Engineer: The surface this nanobody covers lies on a bacterial enzyme, ribosomal RNA large subunit methyltransferase H.

The target sequence is MLRIKLIVVDRTRQPFLREGEAFYIQRIRRYAVMDWNEVRPAKIRKGRPEEEILGEEAENIVKRITPKDYTVAMERSARSRTSEEMALWLEGLQQKGVECVAFLIGGPLGLAKDVLAGAREGFSLSRLTLTHEMSRLVLLEQLYRAFTILRGEKYHK

The starting binder is QVQLAETGGGLVQPGGARTLSCAASESLSDLGTMGWYRQAPGKPRELVAEILFKVIINYGDSLKGRFTISRDNAANTVNLQMNNLAPEDTALYYCNAGRLAGGEGLDYWGQGTQVTVSS

A model of the two together, with the target as the first chain:
């Protein structure tokens, strides 16, 4: 069974988003092992450069990556997929022997350049600007939809 | 274009050791991944070792303990220390580098260096 790891910076604060995350995580568990990882955000201090903040968050993200993870960096400027393309993409990874797909979602400042450069793939949910917390929920919904497409279930129309 | 140059190949006796080195035309800090692959005659190319996110090391199956990959930032090289070599380690060894740029995975290969372990 495929493992899906989500590595996110900081906990989800909005109650309605936490509820939505739980809803889709529970449904995805019919198809995949779900592994939710919240890493510590960098401390905000006066005069602290964004590069230093992103670098500290990058260290925390990388500590949750294992050598066999297929890493996918979530970035607005990356390639987008339709729901059908995402389903085929997941199936293709499984056919290549990928056992764990690790989605990397940055905090409010995004992901450090080193994390973006080192990932196996970039992925965009939308050209729209989404908050980091909303991106988590949208990704979960699209993952669930992708599995229902692969199984021929009625959720996707 | 990133250019990669391998050195250190050659003929080795069984049980011997050898260090391969890969020099990159760009700073290692600008590359996302670097590693070593090998291809024996009639077989597909296989992962030997790679460094991910500058610090995460991934070895090909069955190669742990005998092979060690490391970065040398001062020399701008990625090195593969091979110990206790056996005839089945005979192959063309390739340096590989990759990075994700603008959402596109870019992949670079060296020309390869031959390691031959005499039987």
């Amino acid at each position: 069974m495929l493992r899906i790891k989500l590595i996110v910076v900081d906990r989800t604060r909005q109650p309605f988003l936490r509820e939505g995350e739980a809803f889709y995580i529970q449904r995805i568990r019919r198809y995949a092992v779900m592994d939710w990882n919240e890493v510590r955000p960098a401390k905000i201090r006066k005069g602290r450069p964004e590069e230093e903040i992103l670098g500290e968050e990058a260290e925390n993200i990388v500590k949750r990556i294992t050598p066999k993870d297929y890493t996918v960096a979530m970035e607005r400027s990356a390639r987008s997929r339709t729901s059908e393309e995402m389903a085929l993409w997941l199936e293709g990874l499984q056919q290549k022997g990928v056992e764990c797909v690790a989605f990397l979602i940055g905090g409010p400042l995004g992901l450090a350049k080193d994390v973006l450069a080192g990932a196996r793939e970039g992925f965009s949910l939308s050209r729209l600007t989404l908050t980091h917390e909303m991106s988590r929920l949208v990704l979960l919904e699209q993952l669930y939809r992708a599995f229902t497409i692969l199984r021929g279930e009625k959720y996707h129309k | 274009q990133v250019q990669l140059a391998e050195t250190g190949g050659g003929l080795v006796q069984p049980g011997g050791a050898r260090t391969l080195s890969c020099a990159a035309s760009e700073s290692l800090s600008d590359l996302g991944t670097m590693g070593w692959y090998r291809q024996a005659p009639g077989k597909p190319r296989e992962l030997v070792a790679e460094i991910l996110f500058k610090v995460i090391i991934n070895y090909g199956d069955s190669l742990k303990g005998r092979f060690t990959i490391s970065r040398d930032n001062a020399a701008n090289t990625v090195n593969l220390q091979m110990n206790n070599l056996a005839p089945e380690d005979t192959a063309l060894y390739y340096c590989n580098a990759g990075r994700l740029a603008g959402g596109e995975g870019l992949d670079y290969w060296g020309q390869g260096t031959q390691v031959t372990v005499s039987s």

What does that surface offer?

Analyst: It combines a hydrophobic patch around V62, I65, P67 and V115 with a stretch from D114 to G122 that includes the positively charged R120. The binder's CDR2 faces the patch, and CDR3 lies along the stretch. Numbering is sequential along each chain, with no antibody scheme. All structures and outcomes here are computed predictions, not measurements. Each variant is compared with the template, meaning the best design so far.

Engineer: Would ordering L100V+G102S give me a better binder than I have now?

Analyst: No, it is predicted to be worse. In CDR3, L100 rests against the target's L116, A117, E121 and G122 and makes a backbone hydrogen bond with A117. The shorter valine loses that bond and only grazes L116 and A117. S102 adds just a faint touch on the target's A78. Lost packing is a plausible cause, though the substitutions come together.

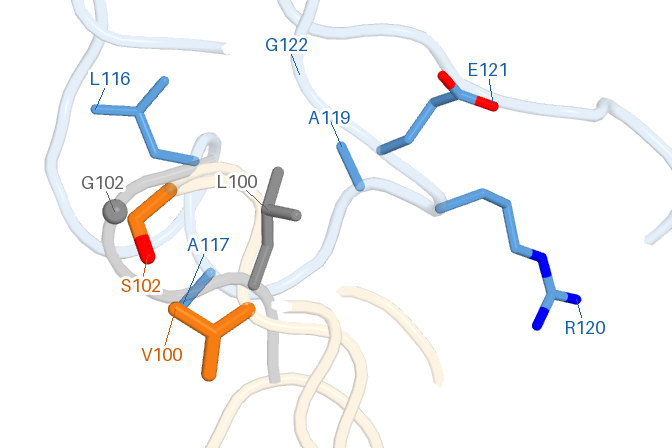
L100V+G102S near the target's L116, A117, E121 and G122, with old side chains gray, new ones orange and target residues blue. These views use one predicted model apiece and draw its polar contacts as dashes; the discussion ignores those that don't recur across predictions.

Engineer: Does the G98Q+L100V variant enhance binding?

Analyst: No, predicted binding is about the same. In CDR3, G98 has no steady contact, whereas glutamine hydrogen-bonds to the target's R120. V100 keeps the backbone bond and packs against A117 and E121, but gives up L116 and G122. The binder's L52 also loses its packing with P67. Gains and losses may cancel, and the template stays.

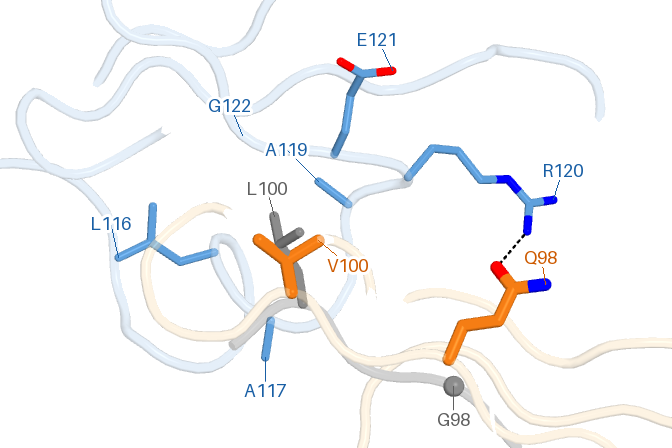
G98Q+L100V beside target residues L116, A117, R120, E121 and G122.

Engineer: Would G32D likely compromise the binder's hold?

Analyst: Yes, the predicted hold is far weaker. G32 in CDR1 sits lightly against the target's A117 and G118, and with aspartate there is no reliable pose. A charged side chain may not fit where glycine approaches so closely.

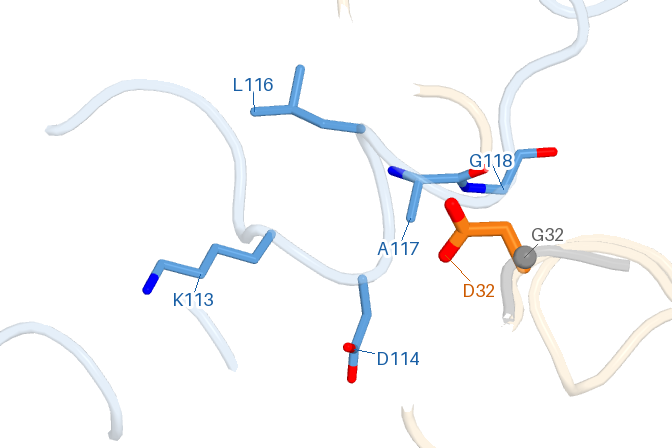
G32D laid onto the template's pose, near the target's D114, A117 and G118.

Engineer: Would S29K+E50D be a better binder to order?

Analyst: No, a far worse one by prediction. S29 in CDR1 only brushes the target's D114, while E50 in CDR2 forms a salt bridge with R120. The variant cannot be placed with confidence. Aspartate keeps the charge but may be too short for the bridge, although the lysine could also be responsible.

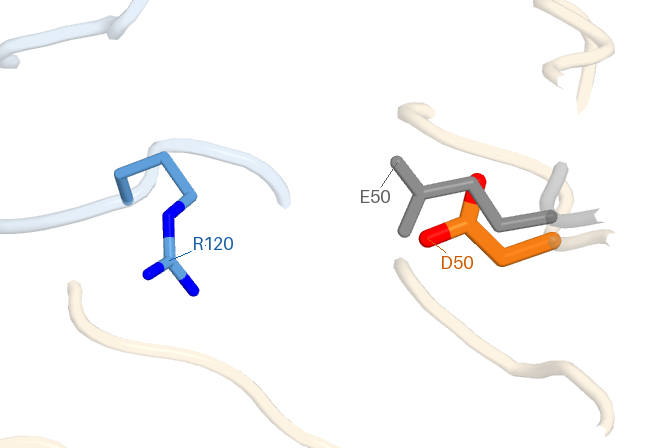
E50D beside the target's R120.

Engineer: Does L100V alone enhance binding?

Analyst: No, it reduces predicted binding. Valine retains the backbone bond and the packing with A117 and E121, but no longer packs against L116 or G122, so leucine's reach seems to matter. This also suggests that G98Q offsets the loss when the two are paired.

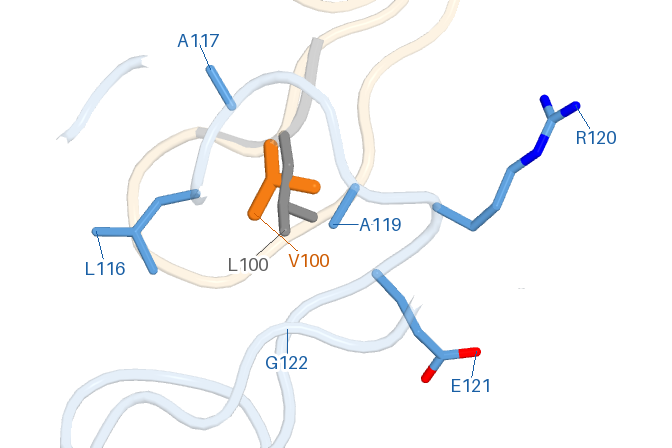
L100V against the target's L116, A117, E121 and G122.

Engineer: Is N58L likely to compromise the hold?

Analyst: Yes, severely, according to the model. N58 in CDR2 lies against the target's P67, and leucine yields no trustworthy pose. Although leucine might seem to suit a proline neighbor, the target's K68 is close too, and a polar amide may fit that edge better.

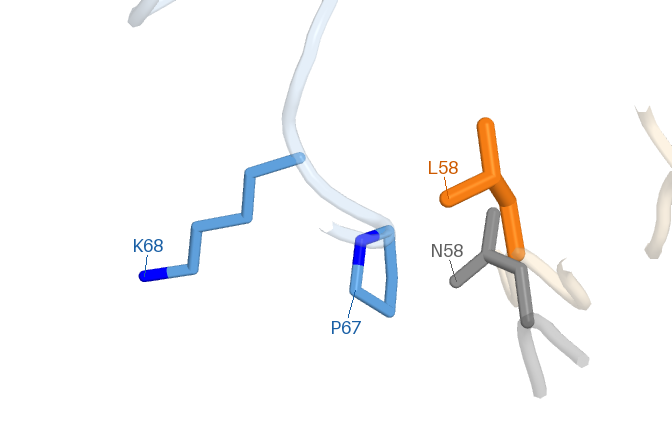
N58L next to the target's P67 and K68.

Engineer: Would ordering T33I+M34I get me a better binder?

Analyst: Yes, it is predicted to be better, and it becomes the template. In CDR1, T33 just reaches the target's G118, while the larger, nonpolar isoleucine packs against both G118 and R120. Position 34 has no steady target contact before or after. The binder's Y59 also gains a backbone hydrogen bond to K68. The new packing is an appealing explanation, but M34I could contribute from within the fold.

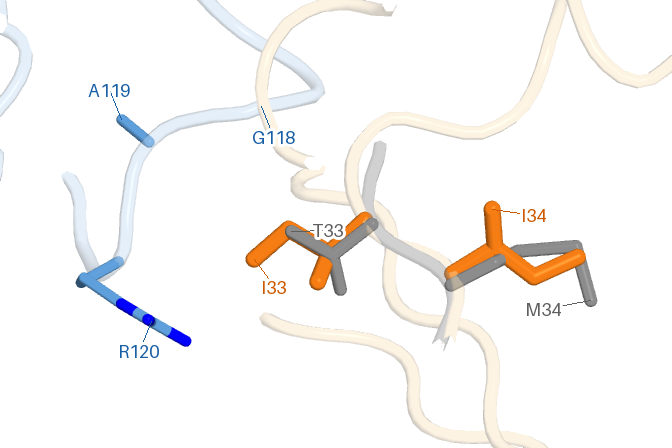
T33I+M34I near the target's G118, A119 and R120.

Engineer: Does F53L enhance binding on this template?

Analyst: No, computed binding falls sharply. The ring of F53 in CDR2 nestles among the target's V62, I65, T71, V115 and G118. Leucine keeps V62, V115 and G118 but loses I65 and T71. Hydrophobic character apparently is not enough without the size to fill this patch.

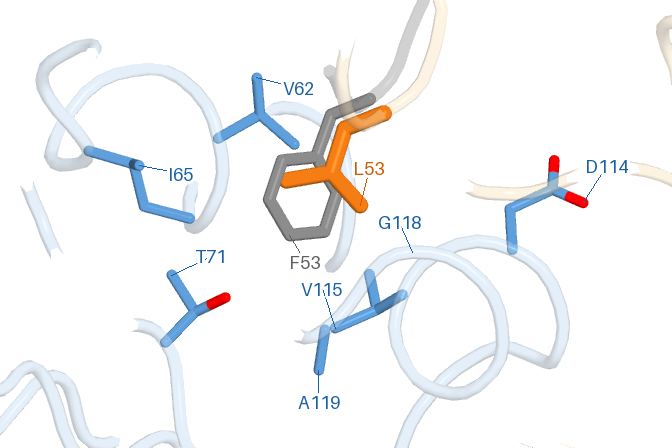
F53L among the target's V62, I65, T71, V115 and G118.

Engineer: Would I57L put the hold at risk?

Analyst: Yes, the modelled hold is much poorer. I57 in CDR2 merely skims the target's P67, yet the leucine variant has no dependable pose. The contacts do not explain this; isoleucine's branching may help shape the loop.

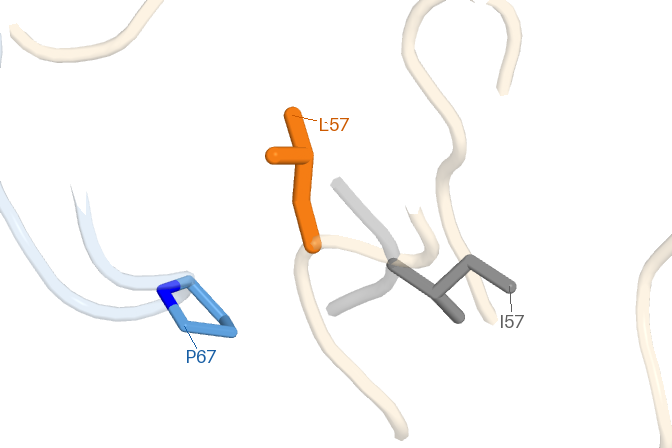
I57L overlaid on the template's pose, beside the target's P67.

Engineer: Would I get a better binder by ordering G103S?

Analyst: No, the prediction is an equivalent one. G103 in CDR3 grazes the target's A78, and serine makes a hydrogen bond to the backbone of S77. A bond at this margin may gain little over bonding to water, and the template keeps glycine.

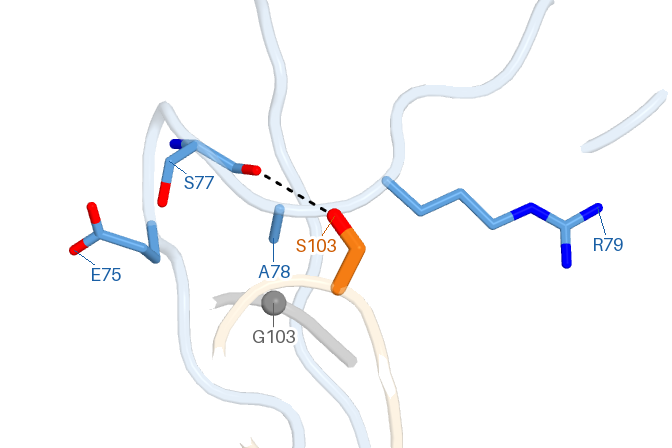
G103S near the target's S77 and A78.

Engineer: Does the G105A variant enhance binding?

Analyst: Yes, it enhances predicted binding and is carried forward. G105 in CDR3 has no steady contact, and alanine lightly touches the target's R120. So small a contact hardly explains the gain. Replacing a flexible glycine may also steady the loop.

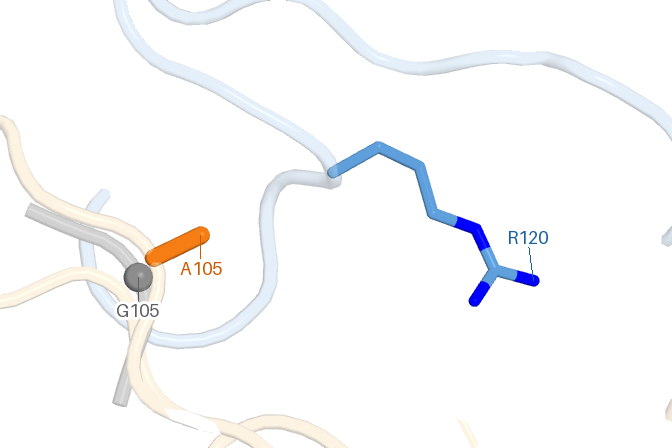
G105A beside the target's R120.

Engineer: Would L52D likely compromise the hold?

Analyst: Yes, the predicted loss is large. In this template, L52 of CDR2 sits loosely by the target's P67 and R120. With aspartate, the model finds no convincing placement. A short, charged side chain may be hard to accommodate beside the hydrophobic patch.

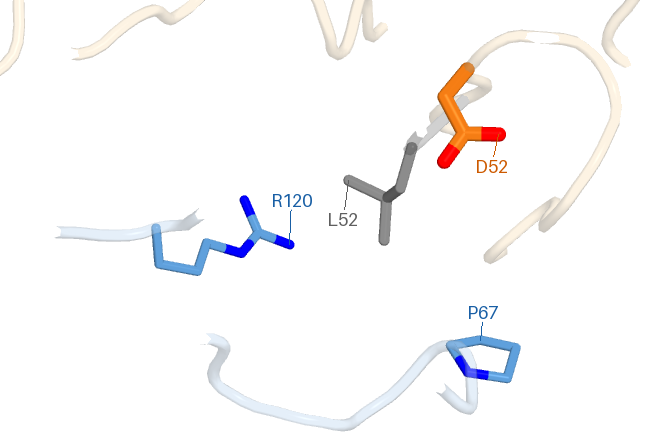
L52D superimposed on the template's pose, with the target's P67 and R120.

Engineer: Would ordering L52E give me a better binder?

Analyst: No, it too is predicted to be far worse. Glutamate turns leucine's light contact with R120 into a salt bridge. However, the binder's I33 loses its packing with G118, and N58 loses both its packing and the hydrogen bond it makes with K68 in the template. Both acids fail here, suggesting that negative charge at this position disturbs more than it adds.

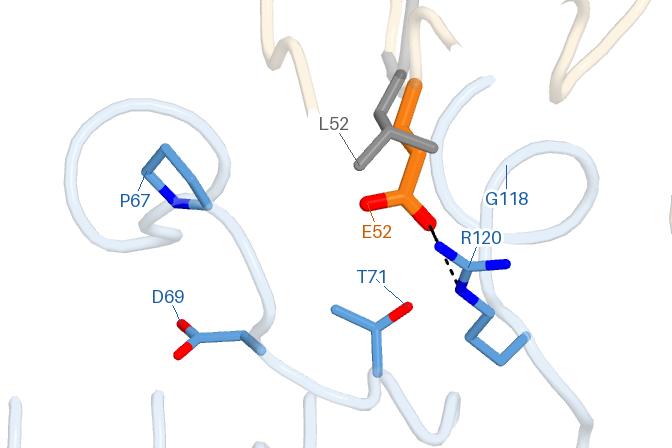
L52E near the target's P67, G118 and R120.

Engineer: Does I33E+G103Y enhance binding?

Analyst: No, it greatly reduces predicted binding. Glutamate at 33 has no steady contact, forfeiting isoleucine's packing with G118 and R120. Tyrosine at 103 packs against A78 and R79, which glycine only brushes. The binder's F53 and L100 gain packing with A119, and K54 with D114. But the E50 salt bridge to R120 disappears, as do N58's packing and Y59's backbone bond with K68. Those losses seem to outweigh the gains, though neither substitution can be singled out.

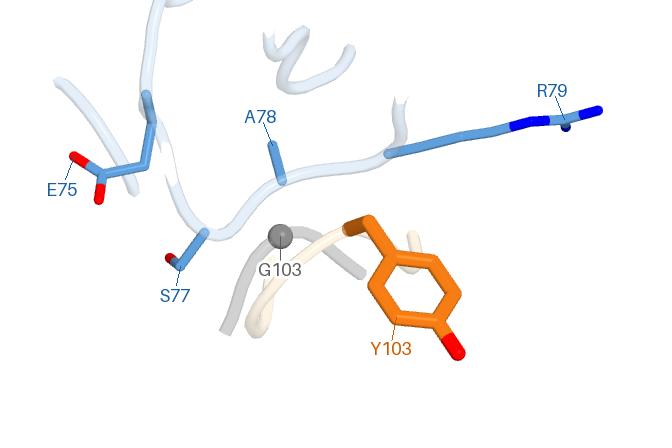
G103Y near the target's E75, S77, A78 and R79.

Engineer: Is E50K likely to loosen the hold?

Analyst: Yes, drastically in the prediction. It replaces the acidic partner of the target's R120 with a positive charge, and no credible pose emerges. Losing the salt bridge and adding repulsion would account for that, and the result supports the idea that E50D hurts the S29K+E50D variant.

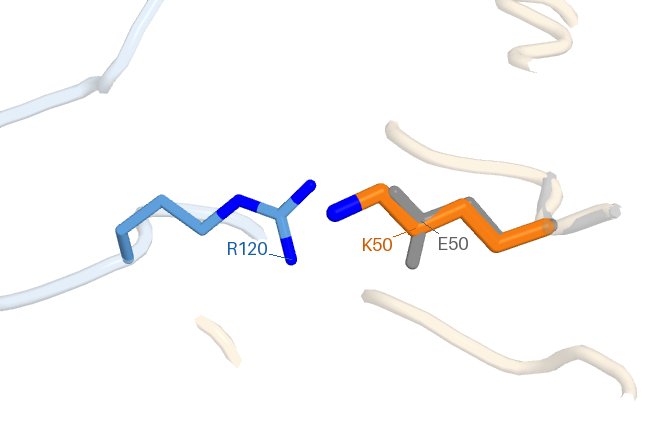
E50K laid onto the template's pose, facing the target's R120.

Engineer: Would F53V be a better binder to order?

Analyst: No, it is expected to be far worse. Phenylalanine spans the patch from V62 and I65 to V115, while the valine variant has no settled pose. As with leucine, the smaller side chain probably leaves the patch underfilled.

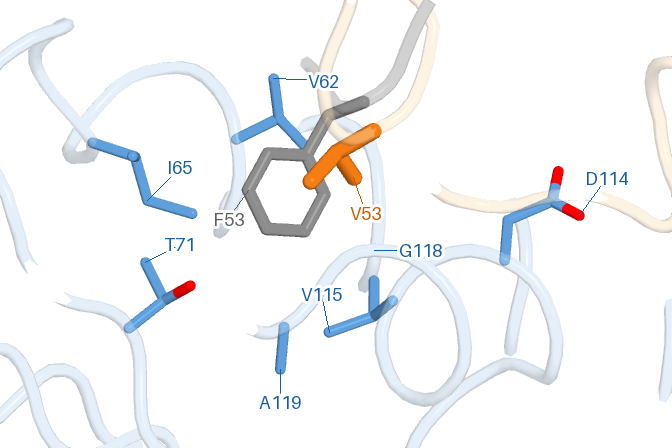
F53V among the target's V62, I65, T71, V115 and G118.

Engineer: Does G98Q alone enhance binding?

Analyst: Yes, predicted binding improves, and it joins the template. G98 here lightly touches the target's A117, and glutamine extends that light contact to R120. The hydrogen bond seen in G98Q+L100V does not appear, so the contacts explain little. Still, the gain fits the earlier inference that glutamine compensates for valine.

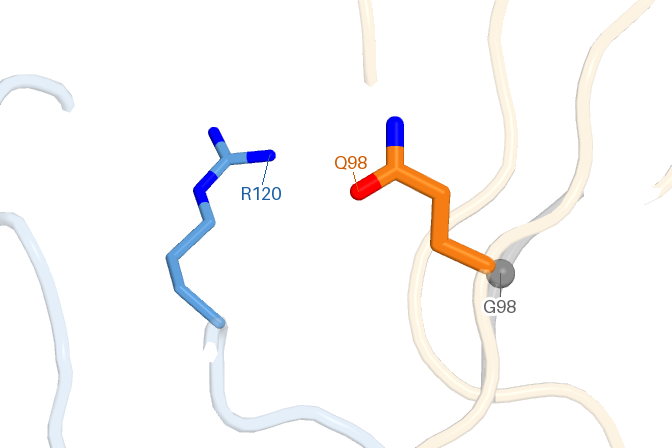
G98Q beside the target's R120.

Engineer: Which design comes out best overall?

Analyst: The one carrying T33I+M34I+G98Q+G105A. It is predicted to bind far better than the starting design, with a confidently modelled interface.

Its sequence is QVQLAETGGGLVQPGGARTLSCAASESLSDLGIIGWYRQAPGKPRELVAEILFKVIINYGDSLKGRFTISRDNAANTVNLQMNNLAPEDTALYYCNAQRLAGGEALDYWGQGTQVTVSS

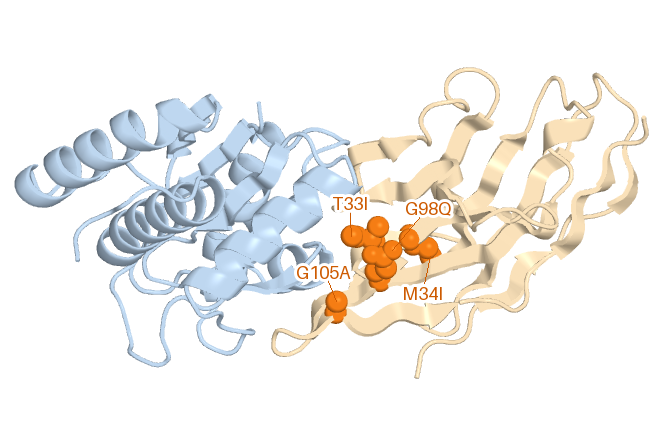
The whole final complex, with the target pale blue, the binder pale orange and side chains that differ from the start as orange spheres.

Engineer: What does this target want from a binder?

Analyst: The predictions favor a large aromatic side chain at binder position 53, filling the patch around the target's V62, I65 and V115, with I56 packing alongside. They favor leucine at 100, reaching from L116 to G122 while its backbone bonds to A117.

Around the target's R120, they favor glutamate at 50 for the salt bridge, isoleucine at 33 as introduced with I34, glutamine at 98 and alanine at 105. Polar contacts complete the modelled interface: the binder's K54 pairs with D114, while N58 and Y59 hydrogen-bond to K68 and framework residue D61 forms a salt bridge with it.

The predictions argue against smaller side chains at 53 or 100, lysine at 50, aspartate at 32, either acid at 52, and leucine at 57 or 58. They give no reward for a new hydrogen bond or salt bridge in itself, especially when established contacts are lost along the way.